# Side-chain replacements in a nanobody against a calcineurin-like phosphoesterase domain-containing protein

Target sequence: MNAPSHYIFTHKGVDKVVCAHAGIRDDFIGKENKRIKDFCRYGDVAGMDEKGKPIRKDWFLQHQGNLCIVWGHDPKPEPLIVNNTINIDQGLVFGGKLTAYRYPENTFEFVHAIKNYSGKVEDNPLNKKD

Starting nanobody, numbered sequentially along the chain: QVQLVESGGGLVQPGGSLRLSCAASGSVSNLDKMGWYRQAPGEQRESVASMDKDGTATYADSVKGRFTISRDNAKNTVALQMNSLKPEDTAVYYCHALVRRGIILDPYWGQGTQVTVSS

Structure prediction before any mutation:
Amino acid sequence: MNAPSHYIFTHKGVDKVVCAHAGIRDDFIGKENKRIKDFCRYGDVAGMDEKGKPIRKDWFLQHQGNLCIVWGHDPKPEPLIVNNTINIDQGLVFGGKLTAYRYPENTFEFVHAIKNYSGKVEDNPLNKKD
Amino acid sequence: QVQLVESGGGLVQPGGSLRLSCAASGSVSNLDKMGWYRQAPGEQRESVASMDKDGTATYADSVKGRFTISRDNAKNTVALQMNSLKPEDTAVYYCHALVRRGIILDPYWGQGTQVTVSS
């Protein structure tokens, strides 16, 4: 994959929104290398738990400043806003919904799944706590 | 708003123990995760231990087996028992809490308490 690790969007000449598939650290924004690409692709992962699921670190708690970071990869049943970061992955393939975020209005639009396409019932990531 | 007050920091010799405590006050009806971060000079703040309101704990690899997090949801307190302390554990320790407001999780931080492990 040769796509950029993240995209920076401007509004009225000022950087306002960063989109990164699985999140991004502040010191990575505007830079590109393999470490940054891996972080943005896979997220801030500290190995696996006893059930073989990723142990995800809370990178977003260290985010500072005015940039809004829009991210996903780690599905949540509803959009999750923490510290000016917005998770818009509501797990369409798992029976959730497709989320769009509107800037600058700061609103959400949804298209709901017809069914759970993944086949995961008991380990459905939409049943996880935030 | 929420205020977090830490206590229990100090100076201790290597191999010693300290217990940190943190009390949350204010608008605490929807406390979610609580925990501890630390920051050594010149380093990024790093997660040490956290516990969700269901009692599930997560630890940094560097502290597993030596540190134990505990939480009292009725009193909105979180504590960190730190045993077998090493010089590498020297840092300012910050209490941390997330408060849920619908789809928003609001983070709060204490002012920090110094832990120094030195002979």

All structures and outcomes here are computational predictions, evaluated where the two proteins meet, and none is measured.

## I103F, I104M and L105F

The starting nanobody is the first incumbent, the design against which a candidate is compared. In its CDR3, Ile103 packs against target Pro79, Ile81 and Phe108, Ile104 against Ile81, and Leu105 against Leu80 and Val82. The backbones of Ile103 and Leu105 also hydrogen-bond to that of Ile81.

With all three replaced, predicted binding is greatly reduced, and no reliable pose emerges. The new shapes may disrupt this strand-like pairing, but no single replacement can be blamed.

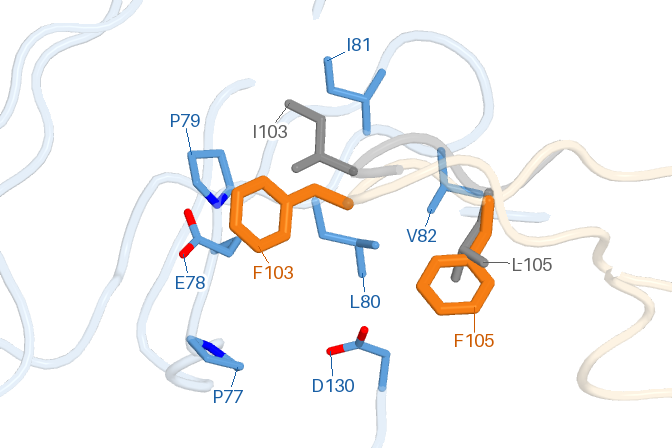
I103F and L105F, overlaid on the incumbent's pose near target Pro79 to Val82, with old side chains gray, new ones orange and target residues blue. Here and below, any dashes link polar atoms that lie close in one sampled model; the description keeps to bonds found in a majority of the models.

## L105M

This candidate changes only Leu105, which rests on target Leu80 and Val82. The replacement is predicted to destabilize the complex, leaving its geometry uncertain. Methionine is similarly hydrophobic but unbranched and more flexible, so leucine's shape probably matters.

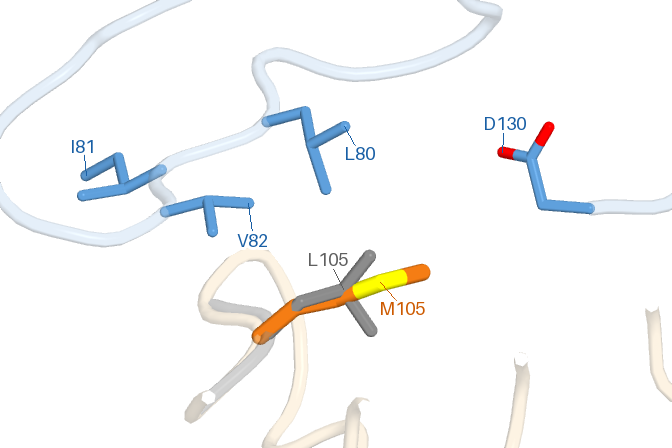
L105M beside target Leu80, Ile81 and Val82.

## I103V

Valine shortens the nanobody's Ile103, which touches target Pro79, Ile81 and Phe108, by one carbon. Predicted binding falls sharply, and the nanobody cannot be placed with confidence. The smaller side chain may leave this hydrophobic patch underfilled.

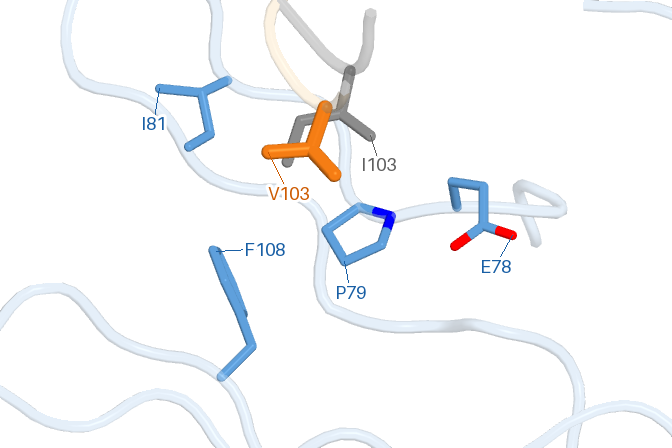
I103V with target Pro79, Ile81 and Phe108.

## R100K

Arg100 in CDR3 forms a salt bridge with target Asp130. Lysine here is predicted to destabilize the complex severely, and no dependable pose results. Since the charge is preserved, arginine's reach or its broad hydrogen-bonding group may be what counts.

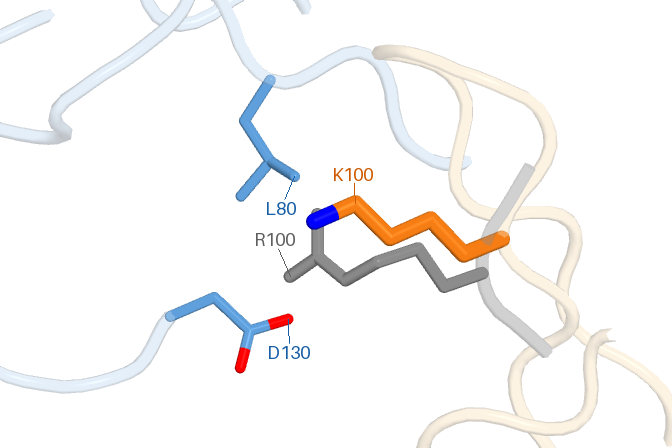
R100K near target Leu80 and Asp130.

## I104Y

The nanobody's Ile104 lies against target Ile81. Tyrosine improves predicted binding, and this candidate becomes the incumbent.

Tyr104 packs on the same residue, while framework Gln44 loses a hydrogen bond to target Arg25. The ring may cover Ile81 better, although the contacts alone do not explain the gain.

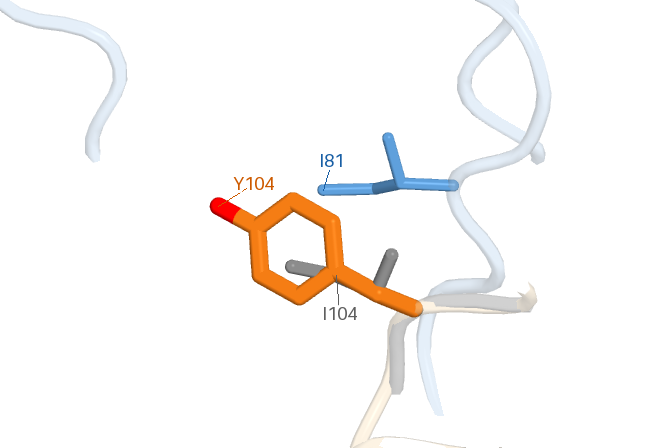
I104Y against target Ile81.

## D54N, I103T and L105I

In the incumbent, CDR2's Asp54 only grazes target Lys129, while Ile103 and Leu105 flank target Ile81 and pair with its backbone. The candidate's predicted binding is much reduced, with no trustworthy pose.

Threonine is smaller and more polar than isoleucine, which fits the earlier result with valine at 103. The other replacements could also contribute.

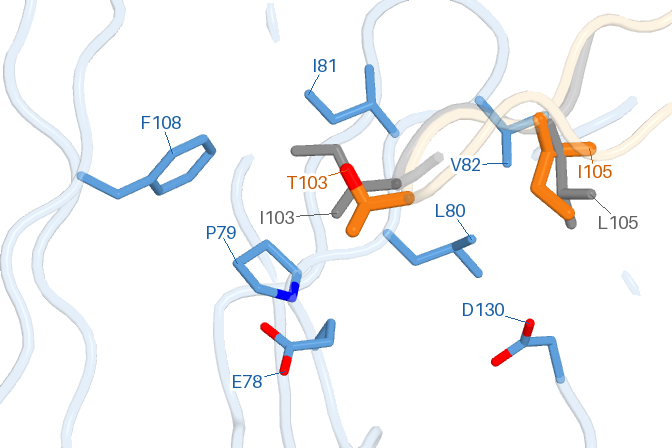
I103T and L105I, overlaid on the incumbent's pose along target Glu78 to Val82.

## K33R, V99L and Y104I

Lys33 in CDR1 makes a salt bridge with target Asp58, Val99 in CDR3 has no stable target contact, and Tyr104 packs on target Ile81. Together, the replacements are predicted to destabilize the complex.

Arg33 keeps the bridge, Leu99 finds no steady partner, and Ile104 still touches Ile81. Elsewhere, the nanobody's Tyr37 and Leu98 lose their packing on target Gln62 and Leu61, respectively. Undoing the favorable I104Y is a plausible cause, but it is not isolated here.

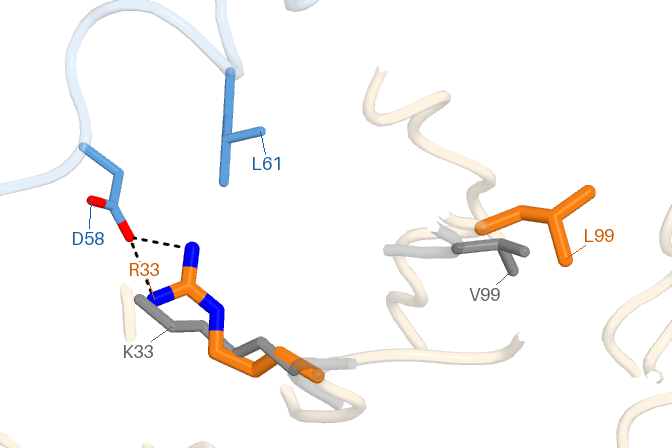
K33R and V99L with target Asp58 and Leu61.

## K33N

Neutral asparagine replaces the nanobody's Lys33, the partner of target Asp58. Predicted binding is essentially unchanged, and the incumbent stays.

The salt bridge disappears, as does the packing of nanobody Tyr37 on target Gln62 and of Leu98 on Leu61. However, Tyr37 now touches and hydrogen-bonds to Asp58, which may compensate.

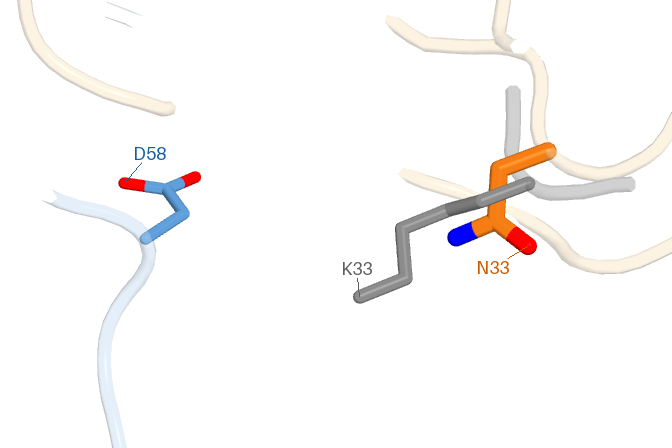
K33N near target Asp58.

## D54E

This replacement lengthens the nanobody's Asp54, which scarcely reaches target Lys129. It makes no appreciable difference to predicted binding. Glu54 forms no lasting contact, suggesting that an acid here contributes little despite the nearby positive charge.

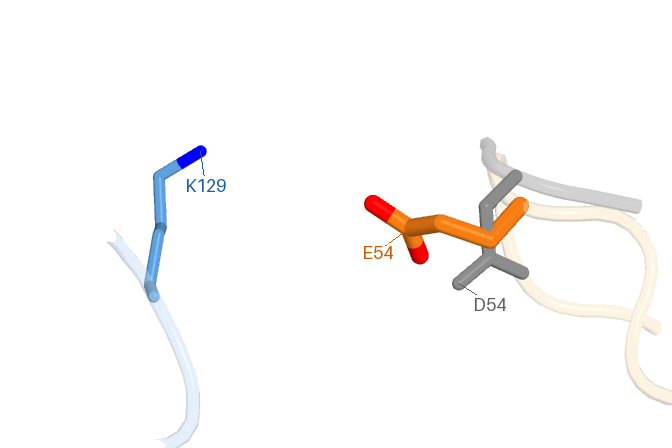
D54E near target Lys129.

## I103W

The incumbent's Ile103 packs on target Pro79 and Ile81. Tryptophan is predicted to stabilize the complex, and the new incumbent carries both Tyr104 and Trp103.

Trp103 retains that packing and the backbone hydrogen bond to Ile81, and also reaches target Glu78, Phe108 and Phe110. Its large ring system probably fills a surface that isoleucine covers only partly, and valine less still.

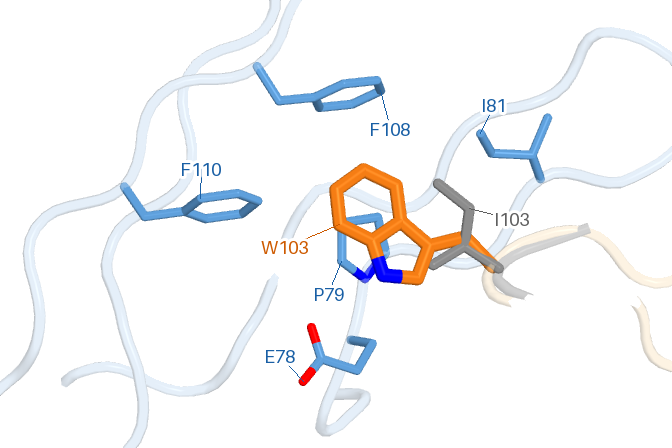
I103W among target Glu78, Pro79, Ile81, Phe108 and Phe110.

## K33D, L98V and L105I

The nanobody's Lys33 pairs with target Asp58, Leu98 brushes Leu61, and Leu105 packs on Leu80 and Val82. Replacing them greatly reduces predicted binding and leaves the pose unresolved.

Asp33 could repel target Asp58, and isoleucine, branched closer to the backbone, may fit poorly at 105. Neither effect can be separated from the shortening at 98.

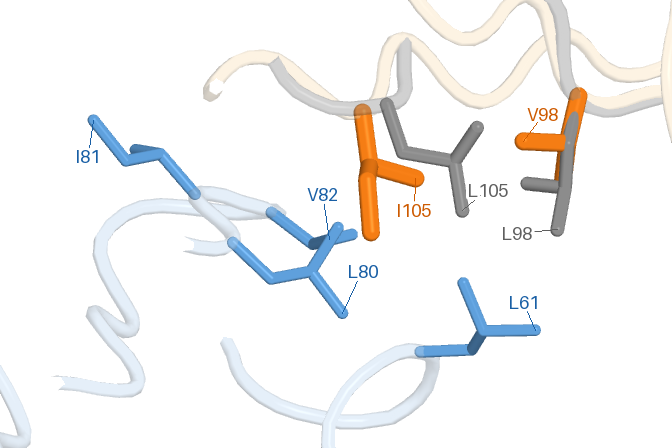
L105I and L98V, overlaid on the incumbent's pose with target Leu61, Leu80 and Val82.

## L105E

Glutamate puts a charge where the nanobody's Leu105 meets target Leu80 and Val82. Strong destabilization is predicted, and no convincing pose is found. Burying a carboxylate against these nonpolar side chains would probably cost hydration without supplying a partner.

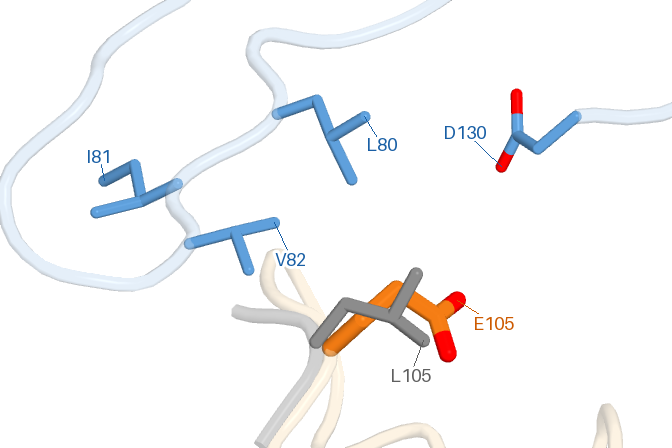
L105E, overlaid on the incumbent's pose beside target Leu80 and Val82.

## D54Y, T56R and H96I

Neither Asp54 nor Thr56 in CDR2 now has a steady target contact, and His96 in CDR3 only skims target Leu61. Predicted binding is improved, so all three replacements pass into the incumbent.

Tyr54 packs on target Lys129, and Arg56 hydrogen-bonds to that residue's backbone. Ile96 packs on target Leu61, while the nanobody's Pro107 gains contact with Leu61 and Val82. Either the hold on the target's tail or the added hydrophobic packing could account for the gain.

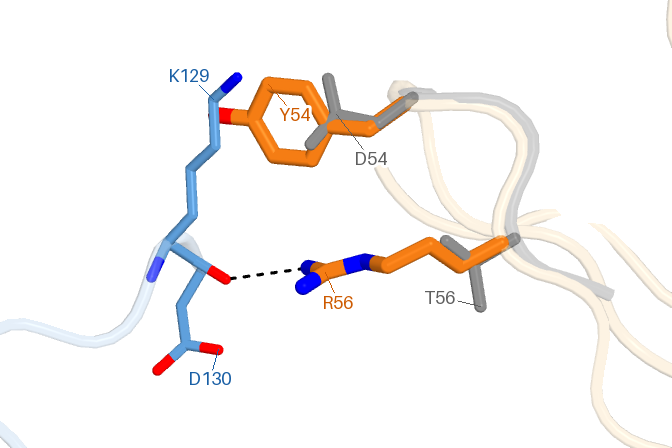
D54Y and T56R beside target Lys129 and Asp130.

## Y54R

Arginine replaces the nanobody's Tyr54, which lies against target Lys129. Predicted binding stays about level, and tyrosine is retained. Arg54 still packs on the lysine despite bringing like charges together, perhaps because water screens them at the interface's edge.

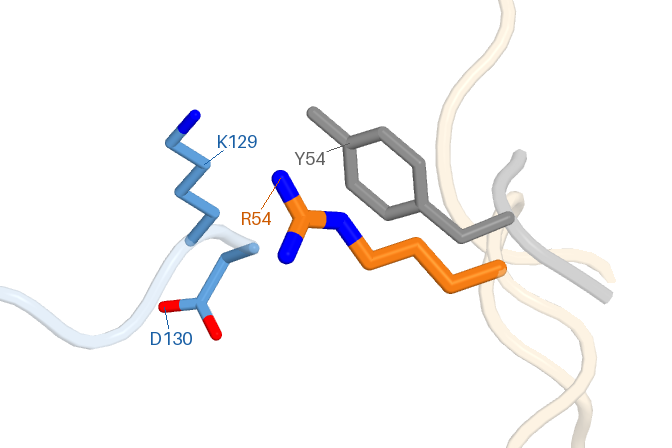
Y54R beside target Lys129 and Asp130.

## W103I

This candidate restores isoleucine in place of Trp103, which spans target Glu78, Pro79, Ile81, Phe108 and Phe110. Predicted binding is reduced. Ile103 keeps the backbone hydrogen bond but no longer reaches Glu78 or Phe110, supporting the inference that broader coverage is tryptophan's advantage.

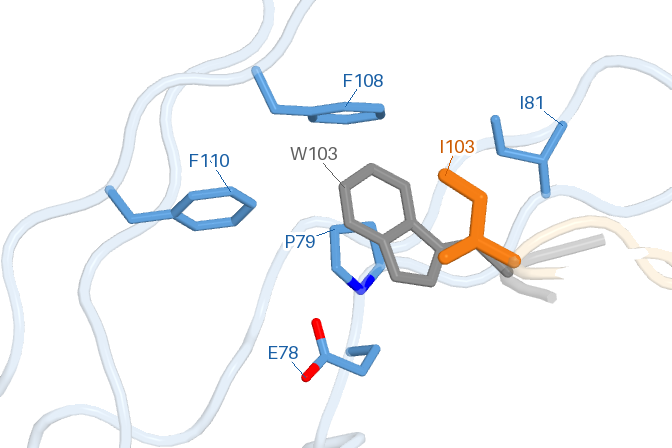
W103I with target Glu78, Pro79, Ile81, Phe108 and Phe110.

## Y54H

A smaller ring takes the place of the nanobody's Tyr54 next to target Lys129. The predicted stability of the complex hardly changes, and the incumbent stands. His54 makes only glancing contact, so tyrosine's packing seems unlikely to be the main source of the earlier joint gain.

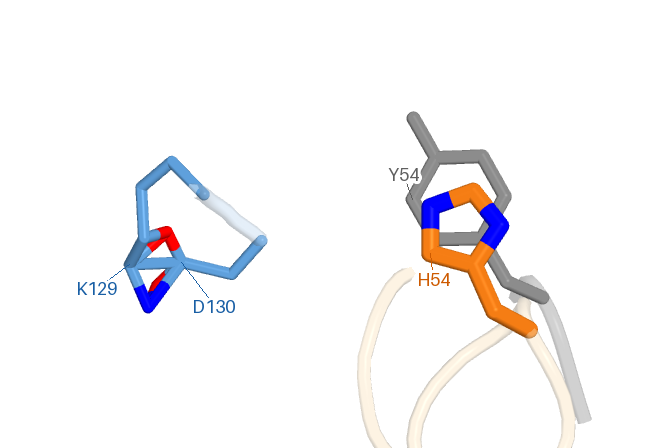
Y54H near target Lys129 and Asp130.

## Y54S, I96N and L105F

The nanobody's Tyr54 packs on target Lys129, Ile96 on Leu61, and Leu105 on Leu80 and Val82. This combination is predicted to destabilize the complex greatly, and its arrangement is uncertain.

Given the tolerance at 54, the likelier causes are a polar asparagine against Leu61 and a bulky ring at 105, though neither is tested alone.

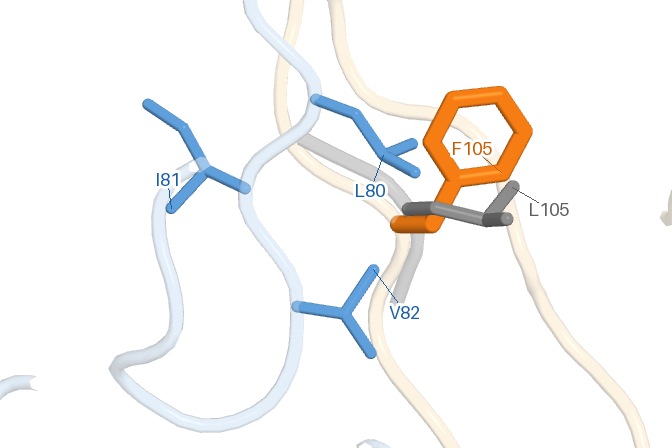
L105F beside target Leu80, Ile81 and Val82.

## P107H

Pro107 in CDR3 packs against target Leu61 and Val82. With histidine, predicted binding is greatly reduced.

His107 still touches Leu61 but trades Val82 for Asn83. That shift seems small for so large a loss, so proline may also hold the loop in shape.

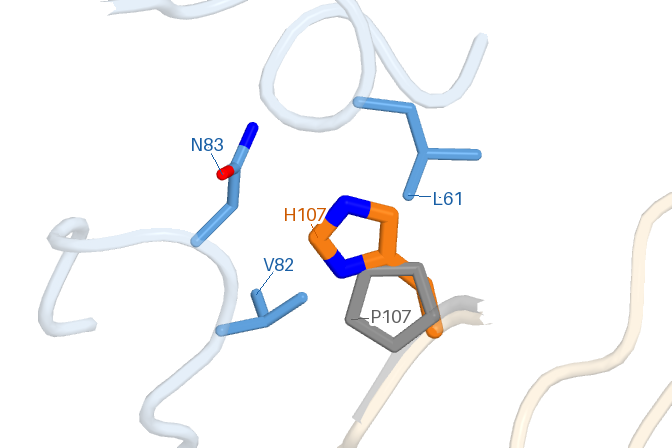
P107H with target Leu61, Val82 and Asn83.

## The resulting design

The best design combines D54Y, T56R, H96I, I103W and I104Y. Its predicted binding is greatly improved over the start, and its interface is modelled with confidence.

Final sequence: QVQLVESGGGLVQPGGSLRLSCAASGSVSNLDKMGWYRQAPGEQRESVASMDKYGRATYADSVKGRFTISRDNAKNTVALQMNSLKPEDTAVYYCIALVRRGWYLDPYWGQGTQVTVSS

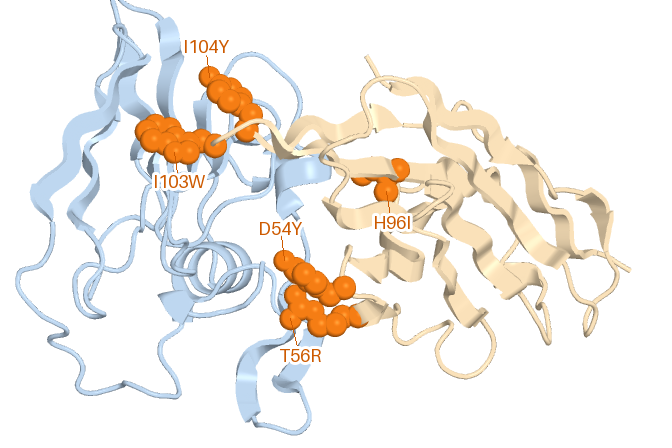
The final complex, with the target pale blue, the nanobody pale orange and side chains that differ from the start shown as orange spheres.

## What the target wants from a binder

The predictions favor a CDR3 that pairs with the backbone of target Ile81 and covers the hydrophobic surface around it. That means a large tryptophan at nanobody position 103, reaching target Phe108 and Phe110, tyrosine at 104, and leucine at 105 against Leu80 and Val82. They also favor keeping Pro107 and Arg100, the latter paired with target Asp130 in the starting model.

Around this core, the best design packs Tyr37, Ile96 and Leu98 on target Leu61, and its framework Gln44 and Arg45 hydrogen-bond to target Arg25 and Gln62. Its Arg56 reaches the backbone of target Lys129, although Arg56 and Ile96 are supported only as part of a group. Nanobody position 54 accepts varied side chains, and the salt bridge from Lys33 appears dispensable.

The predictions argue against smaller side chains at 103, charge or other departures from leucine at 105, lysine at 100 and histidine at 107. Even conservative replacements can be costly in this loop.